A lone tryptophan, with two arginines for neighbours in space, marks the binding site on this target, a MerR family transcriptional regulator from Actinomycetes. The binder is a 66-residue minibinder with two helices. Every structure and outcome here is computed, and none is measured.

Target sequence: MSITAHDISQHLGQISSEAPSGPAEVLNCAQDMPSRLDWPLSIATVAELLGVSTHTLRYYERIGLVRVQRDSSGYRSYDRTALARVNFITRLRMSDMPIRDIQRYVALVEEGDSSVPARLEILLNQRDRVRQQIADLQLSLAVIDYKVTTYGGNCSD

Starting binder: QKGKLSEKEYKDTKFEFEQLLIGLIIIISSAKSSSEKKLASKIFKAYKKQLRVLALLVREYEEDNQ

Predicted starting complex, target first:
């Protein structure tokens, strides 16, 4: 079930009226959107927006994860689709998805709708890996929390 | 049009935007101790740029297709 921008705004309003100002800062960040950008974007602007290096962006292009246009001067020129693609790739990398799996996924996207089952298989495998990582970290955290409670003080829980 | 999001790309982007926004709000509102609040702030700072990029893409698509 997806949540609309309107539903999120209403949810945030309820939190902001009853909660500390911290949640309001997240809402303000999302609602205080910049003016429309001057499309297309330079590689430097994209790197700044996504919090990655220009080396990373050139690497993604070199290994086929994104196709980036060139302007009349030969400089890289990111349109909206390229930005969305690089942001998606960045998200997958944050989940520790292997570059080989991302490359295969992107190649399958170019094959069209017939490849959807193969793409789903890749994503299901990654979901299982992430679920296992979460379980492992939760067990580790429980042991650490126990030790913290035991060593950190009987009256400060 | 060339260089604009497709409807499919928009829907994917909007879903990601909503999930990131909700996740950040939950992390921040759940932080009670000083150390939890410090961690929540660090996490928010790490995702702030991505939240703004997603918000930008969603806003521009919706304004173009109102």
């Amino acid at each position: 079930m997806s949540i609309t921008a309107h539903d999120i705004s209403q949810h945030l309003g309820q939190i902001s009226s009853e909660a500390p100002s911290g949640p309001a800062e997240v809402l303000n960040c999302a609602q205080d959107m910049p003016s429309r950008l001057d499309w297309p974007l330079s590689i430097a602007t994209v790197a700044e927006l996504l919090g990655v290096s220009t080396h990373t962006l050139r690497y993604y292009e070199r290994i086929g994860l994104v196709r980036v246009q060139r302007d009349s001067s030969g400089y890289r020129s990111y349109d909206r689709t390229a930005l969305a693609r690089v942001n998606f790739i960045t998200r997958l990398r944050m989940s520790d998805m292997p570059i080989r799996d991302i490359q295969r996924y992107v190649a399958l996207v170019e094959e069209g709708d017939s490849s959807v089952p193969a793409r789903l298989e890749i994503l299901l495998n990654q979901r299982d890996r992430v679920r296992q990582q979460i379980a492992d970290l939760q067990l580790s955290l429980a042991v650490i929390d126990y030790k913290v409670t035991t060593y950190g003080g009987n009256c400060s829980d | 049009q060339k260089g604009k999001l497709s409807e499919k790309e928009y829907k994917d982007t909007k879903f990601e935007f909503e999930q990131l926004l909700i996740g950040l709000i939950i992390i921040i509102s759940s932080a009670k101790s000083s150390s939890e609040k410090k961690l929540a702030s660090k996490i928010f700072k790490a995702y702030k740029k991505q939240l703004r990029v997603l918000a930008l893409l969603v806003r521009e698509y919706e304004e173009d297709n109102q």

Each step edits the current lead, the best binder so far. At the outset, its first helix lies across target P23, V26 and A30, while its second runs past target C29 and L49 toward W39, R36 and R80.

Step 1. Do L57E and E63M favour or disfavour binding?

Prediction: They disfavour it, and the starting design stays. In the second helix, binder L57 nestles among target W39, R80, L83 and A84, while binder E63 pairs with target R36. The variant cannot be placed reliably. Burying a carboxylate among largely nonpolar groups is a plausible cost, though a salt bridge is removed too.

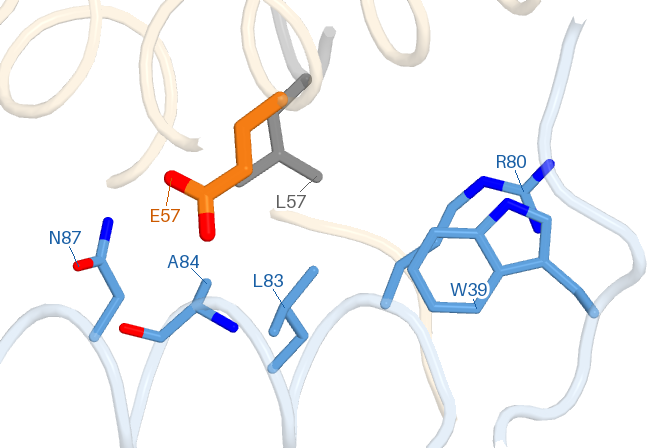
L57E beside target W39, R80, L83 and A84, with the old side chain gray, the new one orange and target residues blue. Here and below, any dashes link polar atoms that lie close in one sampled model; some don't hold up in repeat predictions, and the text doesn't count them.

Step 2. What do G3Y, Q50M and L57F do to the strength of the complex?

Prediction: They weaken it greatly, leaving no dependable pose. In the current lead, loop residue G3 hydrogen-bonds backbone to backbone with target R80, and binder Q50 bonds to target R91. Tyrosine may constrain the loop, methionine lacks the polar amide, and phenylalanine may crowd the leucine's niche.

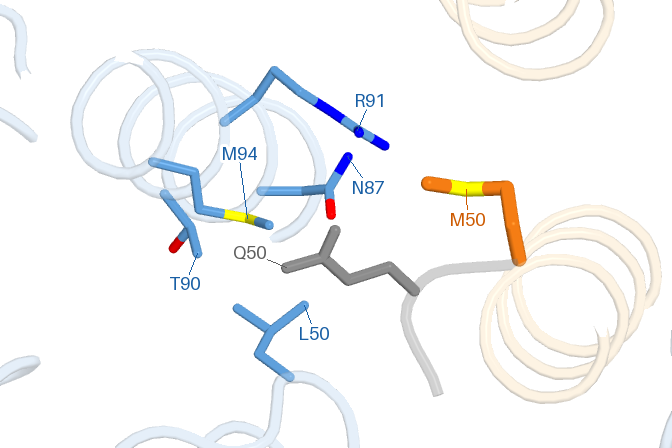
Q50M, laid onto the earlier pose, near target N87, T90 and R91.

Step 3. Would I25L with Q50N make a stronger or a weaker candidate?

Prediction: Stronger, it seems, and both edits are kept. Binder residue 25, in the first helix, trades target L12 for P23 and L27 while holding V26. Binder N50 hydrogen-bonds to target N87 instead of R91, but rests against both. The shorter amide may suit this spot, although either edit could supply the gain.

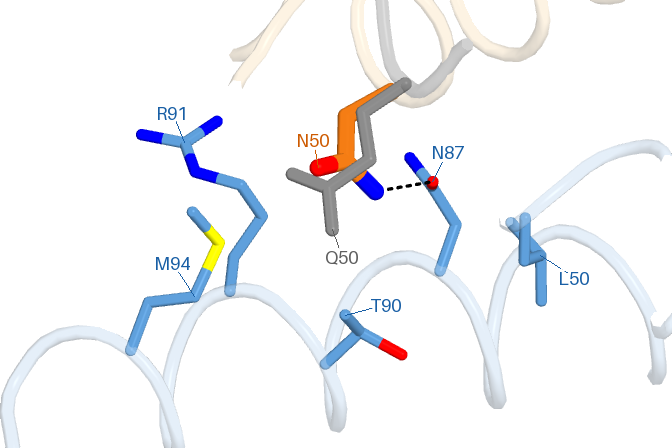
Q50N with target N87, T90 and R91.

Step 4. True or false: E16D, L21K and K49R together would outperform the current lead.

Prediction: True, and all three are carried forward. Binder D16 preserves the salt bridge to target R91 while leaving F88, and binder residue 21 remains peripheral. Like the lysine before it, binder R49 bonds to the backbone of target E48 and lies along L49, L50 and G51. Elsewhere, binder I28 and F44 reach target S21. The edited positions' contacts change too little to explain the gain.

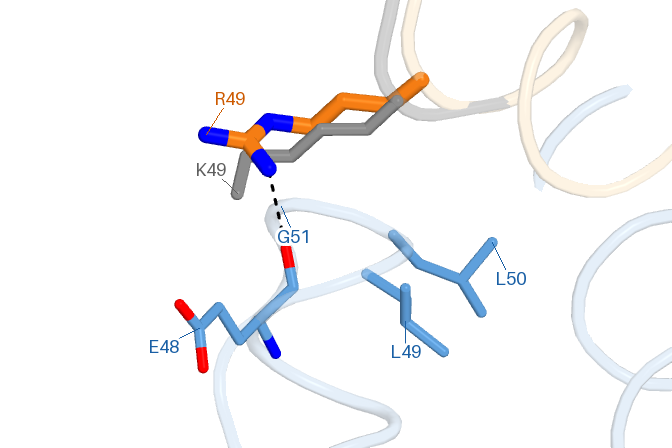
K49R against target E48, L49, L50 and G51.

Step 5. How does a binder with K2E, L51H and E63S compare with the current lead?

Prediction: It probably matches it, and the edits are set aside. Binder H51 keeps leucine's contact with target C29 and adds a hydrogen bond to the V26 backbone, with no net benefit in this combination. Binder positions 2 and 63 have little or no contact either way.

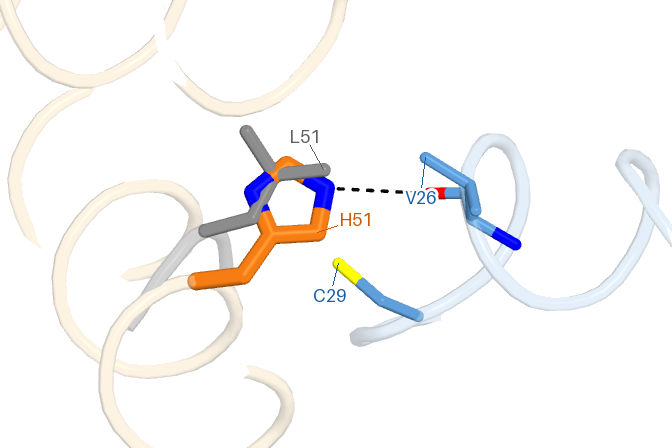
L51H next to target V26 and C29.

Step 6. Could you say whether L5I, R52H and V53T are favourable for binding?

Prediction: No, highly unfavourable, and the variant's placement is uncertain. Binder L5 leans on target R80. Binder R52 bonds to the backbone of target C29 and pairs with D32, while binder V53 sits among target L49, L50, L83 and N87. Histidine probably lacks the reach and charge required, and threonine brings a hydroxyl into mostly greasy surroundings.

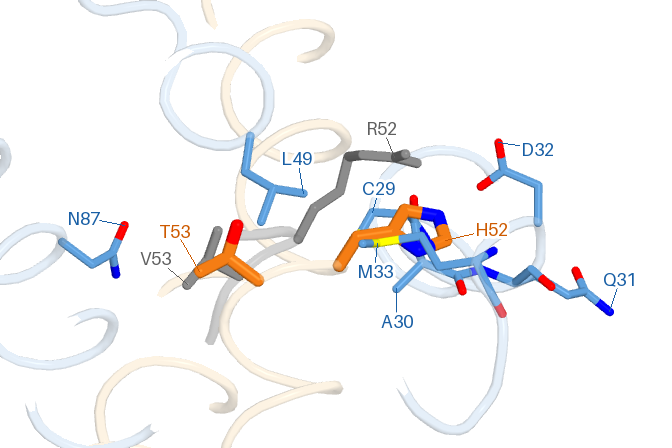
V53T and R52H, laid onto the earlier pose, with target C29, D32, L49 and N87.

Step 7. Do T13V, G23A and I28V favour or disfavour binding?

Prediction: They favour it, and all three join the current lead. Binder V28 keeps target G22 and P23 and exchanges S21 for V26. Binder residue 13 still only grazes target A84, and binder residue 23 has no lasting contact. Valine may fit better at 28, or replacing glycine may steady the first helix.

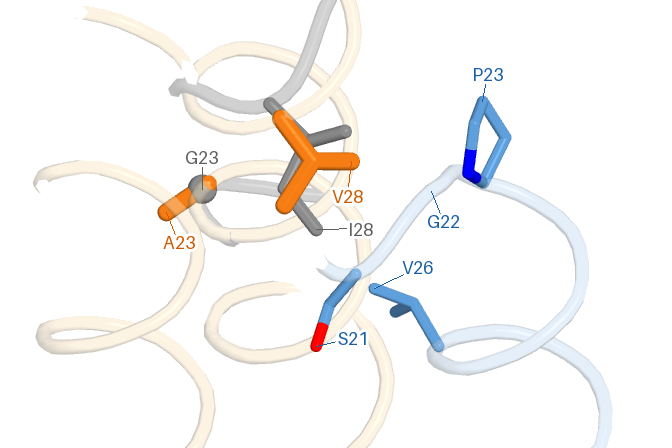
I28V and G23A with target S21, G22, P23 and V26.

Step 8. What do L5M, L24M and L25Y do to the strength of the complex?

Prediction: Nothing notable, so the current lead stands. The methionines retain the leucines' contacts with target R80 and V26, respectively. Binder Y25 covers target P23 and L27 but gives up V26. These positions appear to tolerate other large, mostly nonpolar side chains.

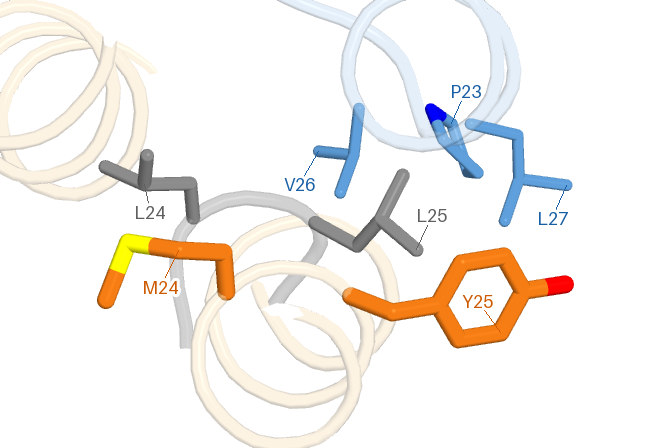
L25Y and L24M over target P23, V26 and L27.

Step 9. Would I22K with R59N make a stronger or a weaker candidate?

Prediction: Weaker, it seems. Binder R59, in the second helix, hydrogen-bonds to the backbone of target A30, M33 and P34, whereas the shorter asparagine only brushes that stretch. Binder residue 22 has no stable contact in either form, so the lost bonds are the likelier cause.

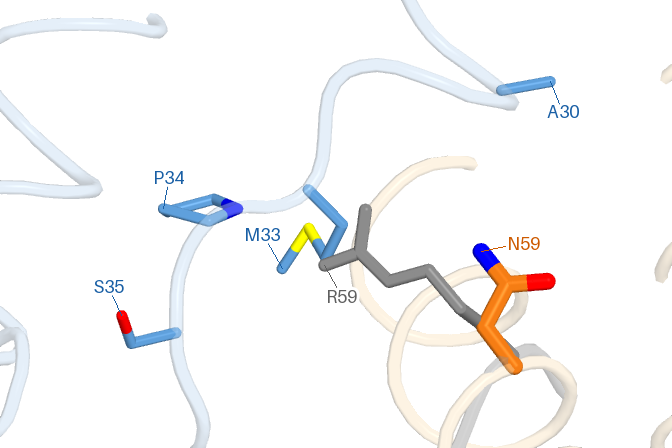
R59N beside target A30, M33 and P34.

Step 10. True or false: V28A, R49E and L54V together would outperform the current lead.

Prediction: False, they would underperform by a wide margin. Binder A28 retains target G22 but loses P23 and V26. Binder E49 loses the bond to the target E48 backbone, as expected when a hydrogen-bond donor becomes an acid. Binder residue 54 stays marginal. The whole pose also shifts, making blame hard to assign.

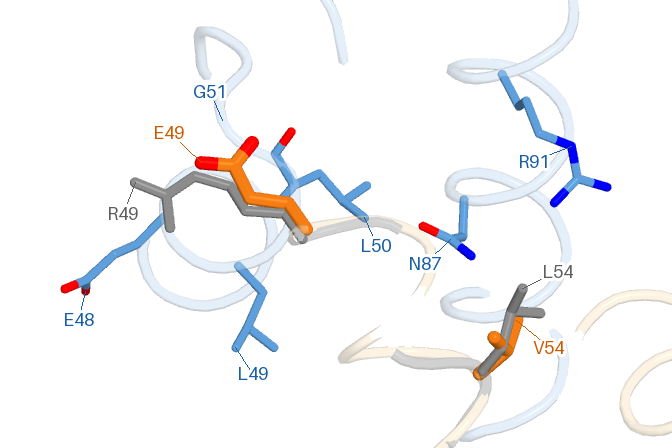
R49E and L54V with target E48, L49, N87 and R91.

Step 11. How does a binder with R49D, L57M and E60P compare with the current lead?

Prediction: It probably falls far short, and no trustworthy pose emerges. Binder E60 bridges to target R36 and R80 and hydrogen-bonds to W39. Proline can do neither and may distort the helix. Aspartate also reverses the charge facing target E48, while methionine alters the fit beside W39.

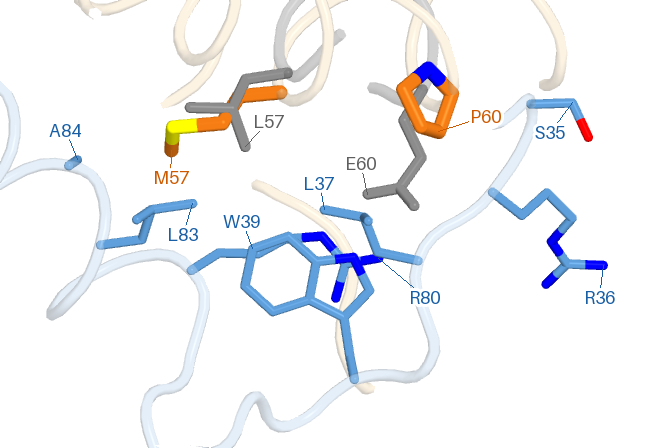
L57M and E60P around target R36, W39 and R80.

Step 12. Are K48I, N50T and L51A favourable for binding?

Prediction: No, unfavourable. Binder T50 keeps a backbone hydrogen bond to target N87 but lacks the one that asparagine's side chain makes. Binder A51 scarcely reaches target C29, which leucine covers, and binder residue 48 remains at the fringe. Either loss could matter.

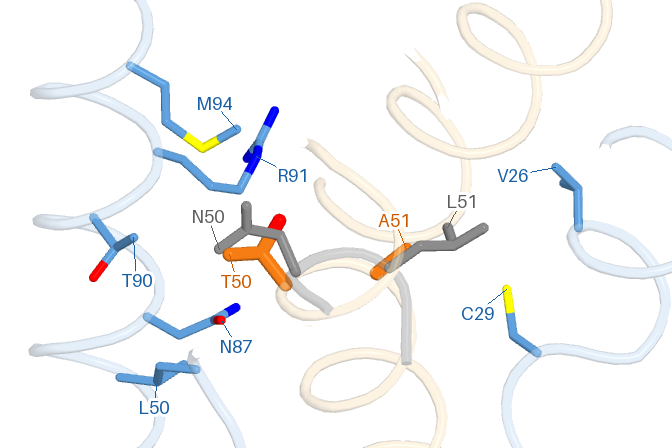
N50T and L51A near target C29, N87 and R91.

Step 13. Do K48M, R49K and D64Q favour or disfavour binding?

Prediction: They strongly disfavour it. Binder M48 gains contact with target E25 and V26. However, binder K49 loses target L49 and the bond to the E48 backbone, and neutral binder Q64 forfeits the salt bridge to target R36. Lysine makes that backbone bond in the starting design, so its loss here may depend on context.

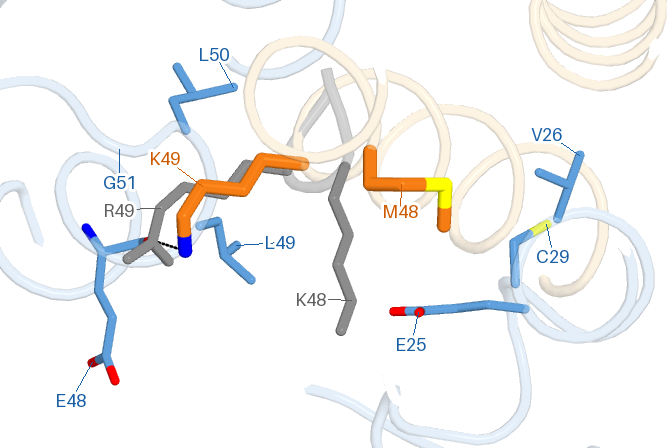
R49K and K48M with target E25, V26, E48 and L49.

Step 14. What do S29N, K37E and E60H do to the strength of the complex?

Prediction: They weaken it sharply. Binder H60 finds the backbone of target S35 but abandons R36, W39 and R80, probably the main cost. Binder E37 also loses lysine's contact with target P20, while binder residue 29 just skims target P23 as before.

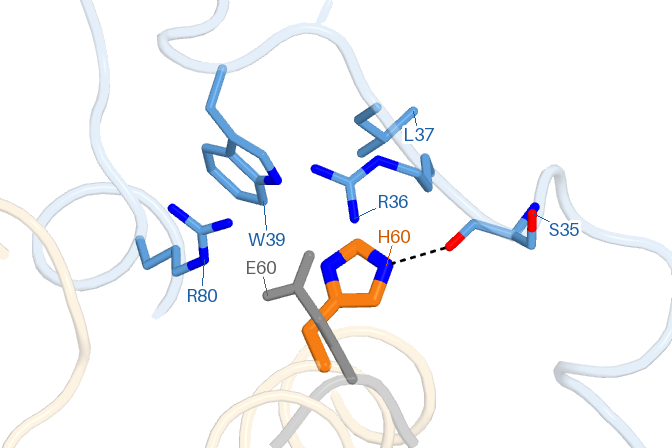
E60H among target S35, R36, W39 and R80.

Step 15. Would D16I with S41N make a stronger or a weaker candidate?

Prediction: Much weaker, it seems. Binder N41 still hydrogen-bonds to target S21, but binder I16 cannot replace the salt bridge to target R91, and binder L20 loses its hold on that arginine too. Removing the acid is the more convincing explanation.

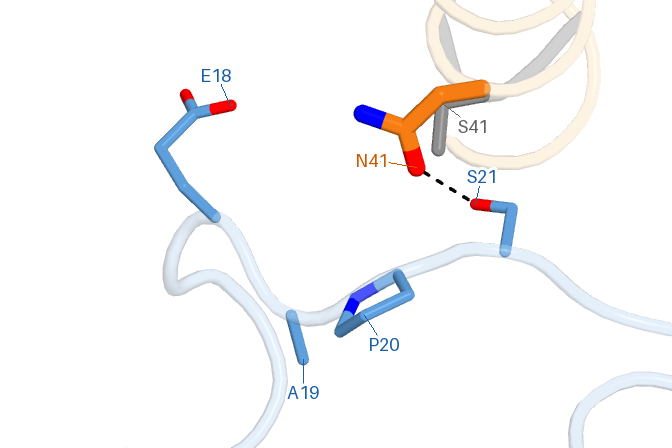
S41N beside target P20 and S21.

Step 16. True or false: D16Y, L54A and L57Q together would outperform the current lead.

Prediction: False, they would do far worse. Binder Y16 lies against target R91 without pairing with its charge. Binder Q57 bonds to the target R80 backbone but leaves W39, and binder residue 54 remains marginal. The new contacts apparently cannot make up for the lost salt bridge and leucine packing.

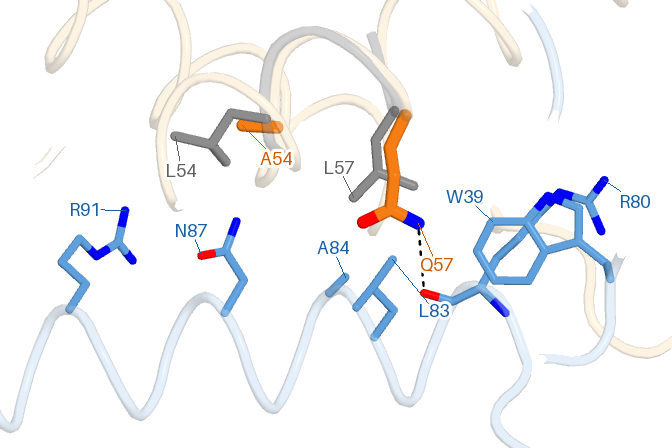
L57Q and L54A with target W39, R80, A84 and N87.

Step 17. How does a binder with N50F, R59N and E60Q compare with the current lead?

Prediction: It probably underperforms badly. Binder F50 spreads over target L50, N87, T90, R91 and M94 but loses the hydrogen bonds to N87. Binder N59 releases the target backbone, and binder Q60 keeps only a hydrogen bond to target R80. Broader nonpolar contact seems a poor exchange for these polar links.

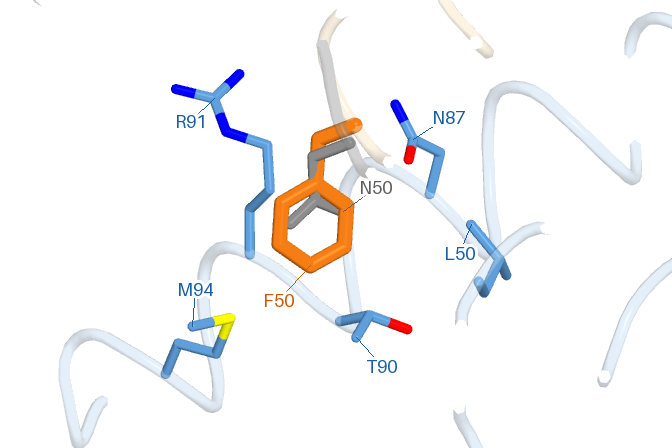
N50F against target L50, N87, T90, R91 and M94.

The best design is the one from step 7, predicted to bind far better than the start. It carries T13V, E16D, L21K, G23A, I25L, I28V, K49R and Q50N.

Final binder: QKGKLSEKEYKDVKFDFEQLKIALLIIVSSAKSSSEKKLASKIFKAYKRNLRVLALLVREYEEDNQ

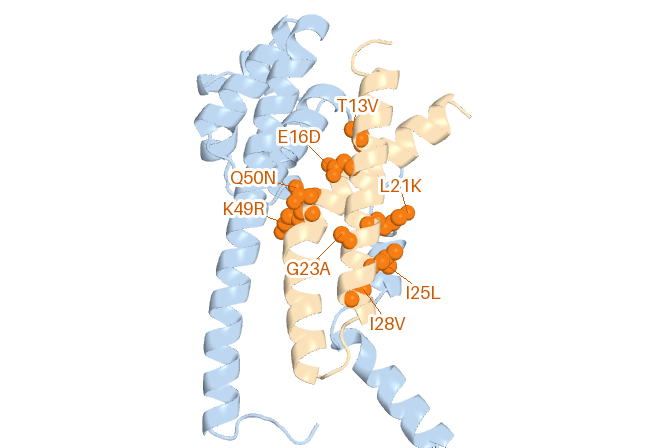
The final complex, with the target pale blue, the binder pale orange and side chains that differ from the start as orange spheres.

The predictions favour a binder that meets target W39 with leucine at 57 and glutamate at 60, the latter also pairing with target R36 and R80. They favour further acids at binder 16 and 64, facing target R91 and R36. Arginines at binder 49, 52 and 59 reach the target backbone, and asparagine at 50 bonds to target N87. Nonpolar side chains at binder 24, 25 and 28 cover the patch around target P23 and V26, while binder L51 meets target C29 and binder V53 meets target L83.

Because the edits come in groups, each preference is an inference. With that caution, the predictions argue against removing the acids at binder 16, 60 and 64, shortening those arginines, placing an acid at 49, shrinking 28 or 51 to alanine, making 53 polar, or replacing the leucine at 57.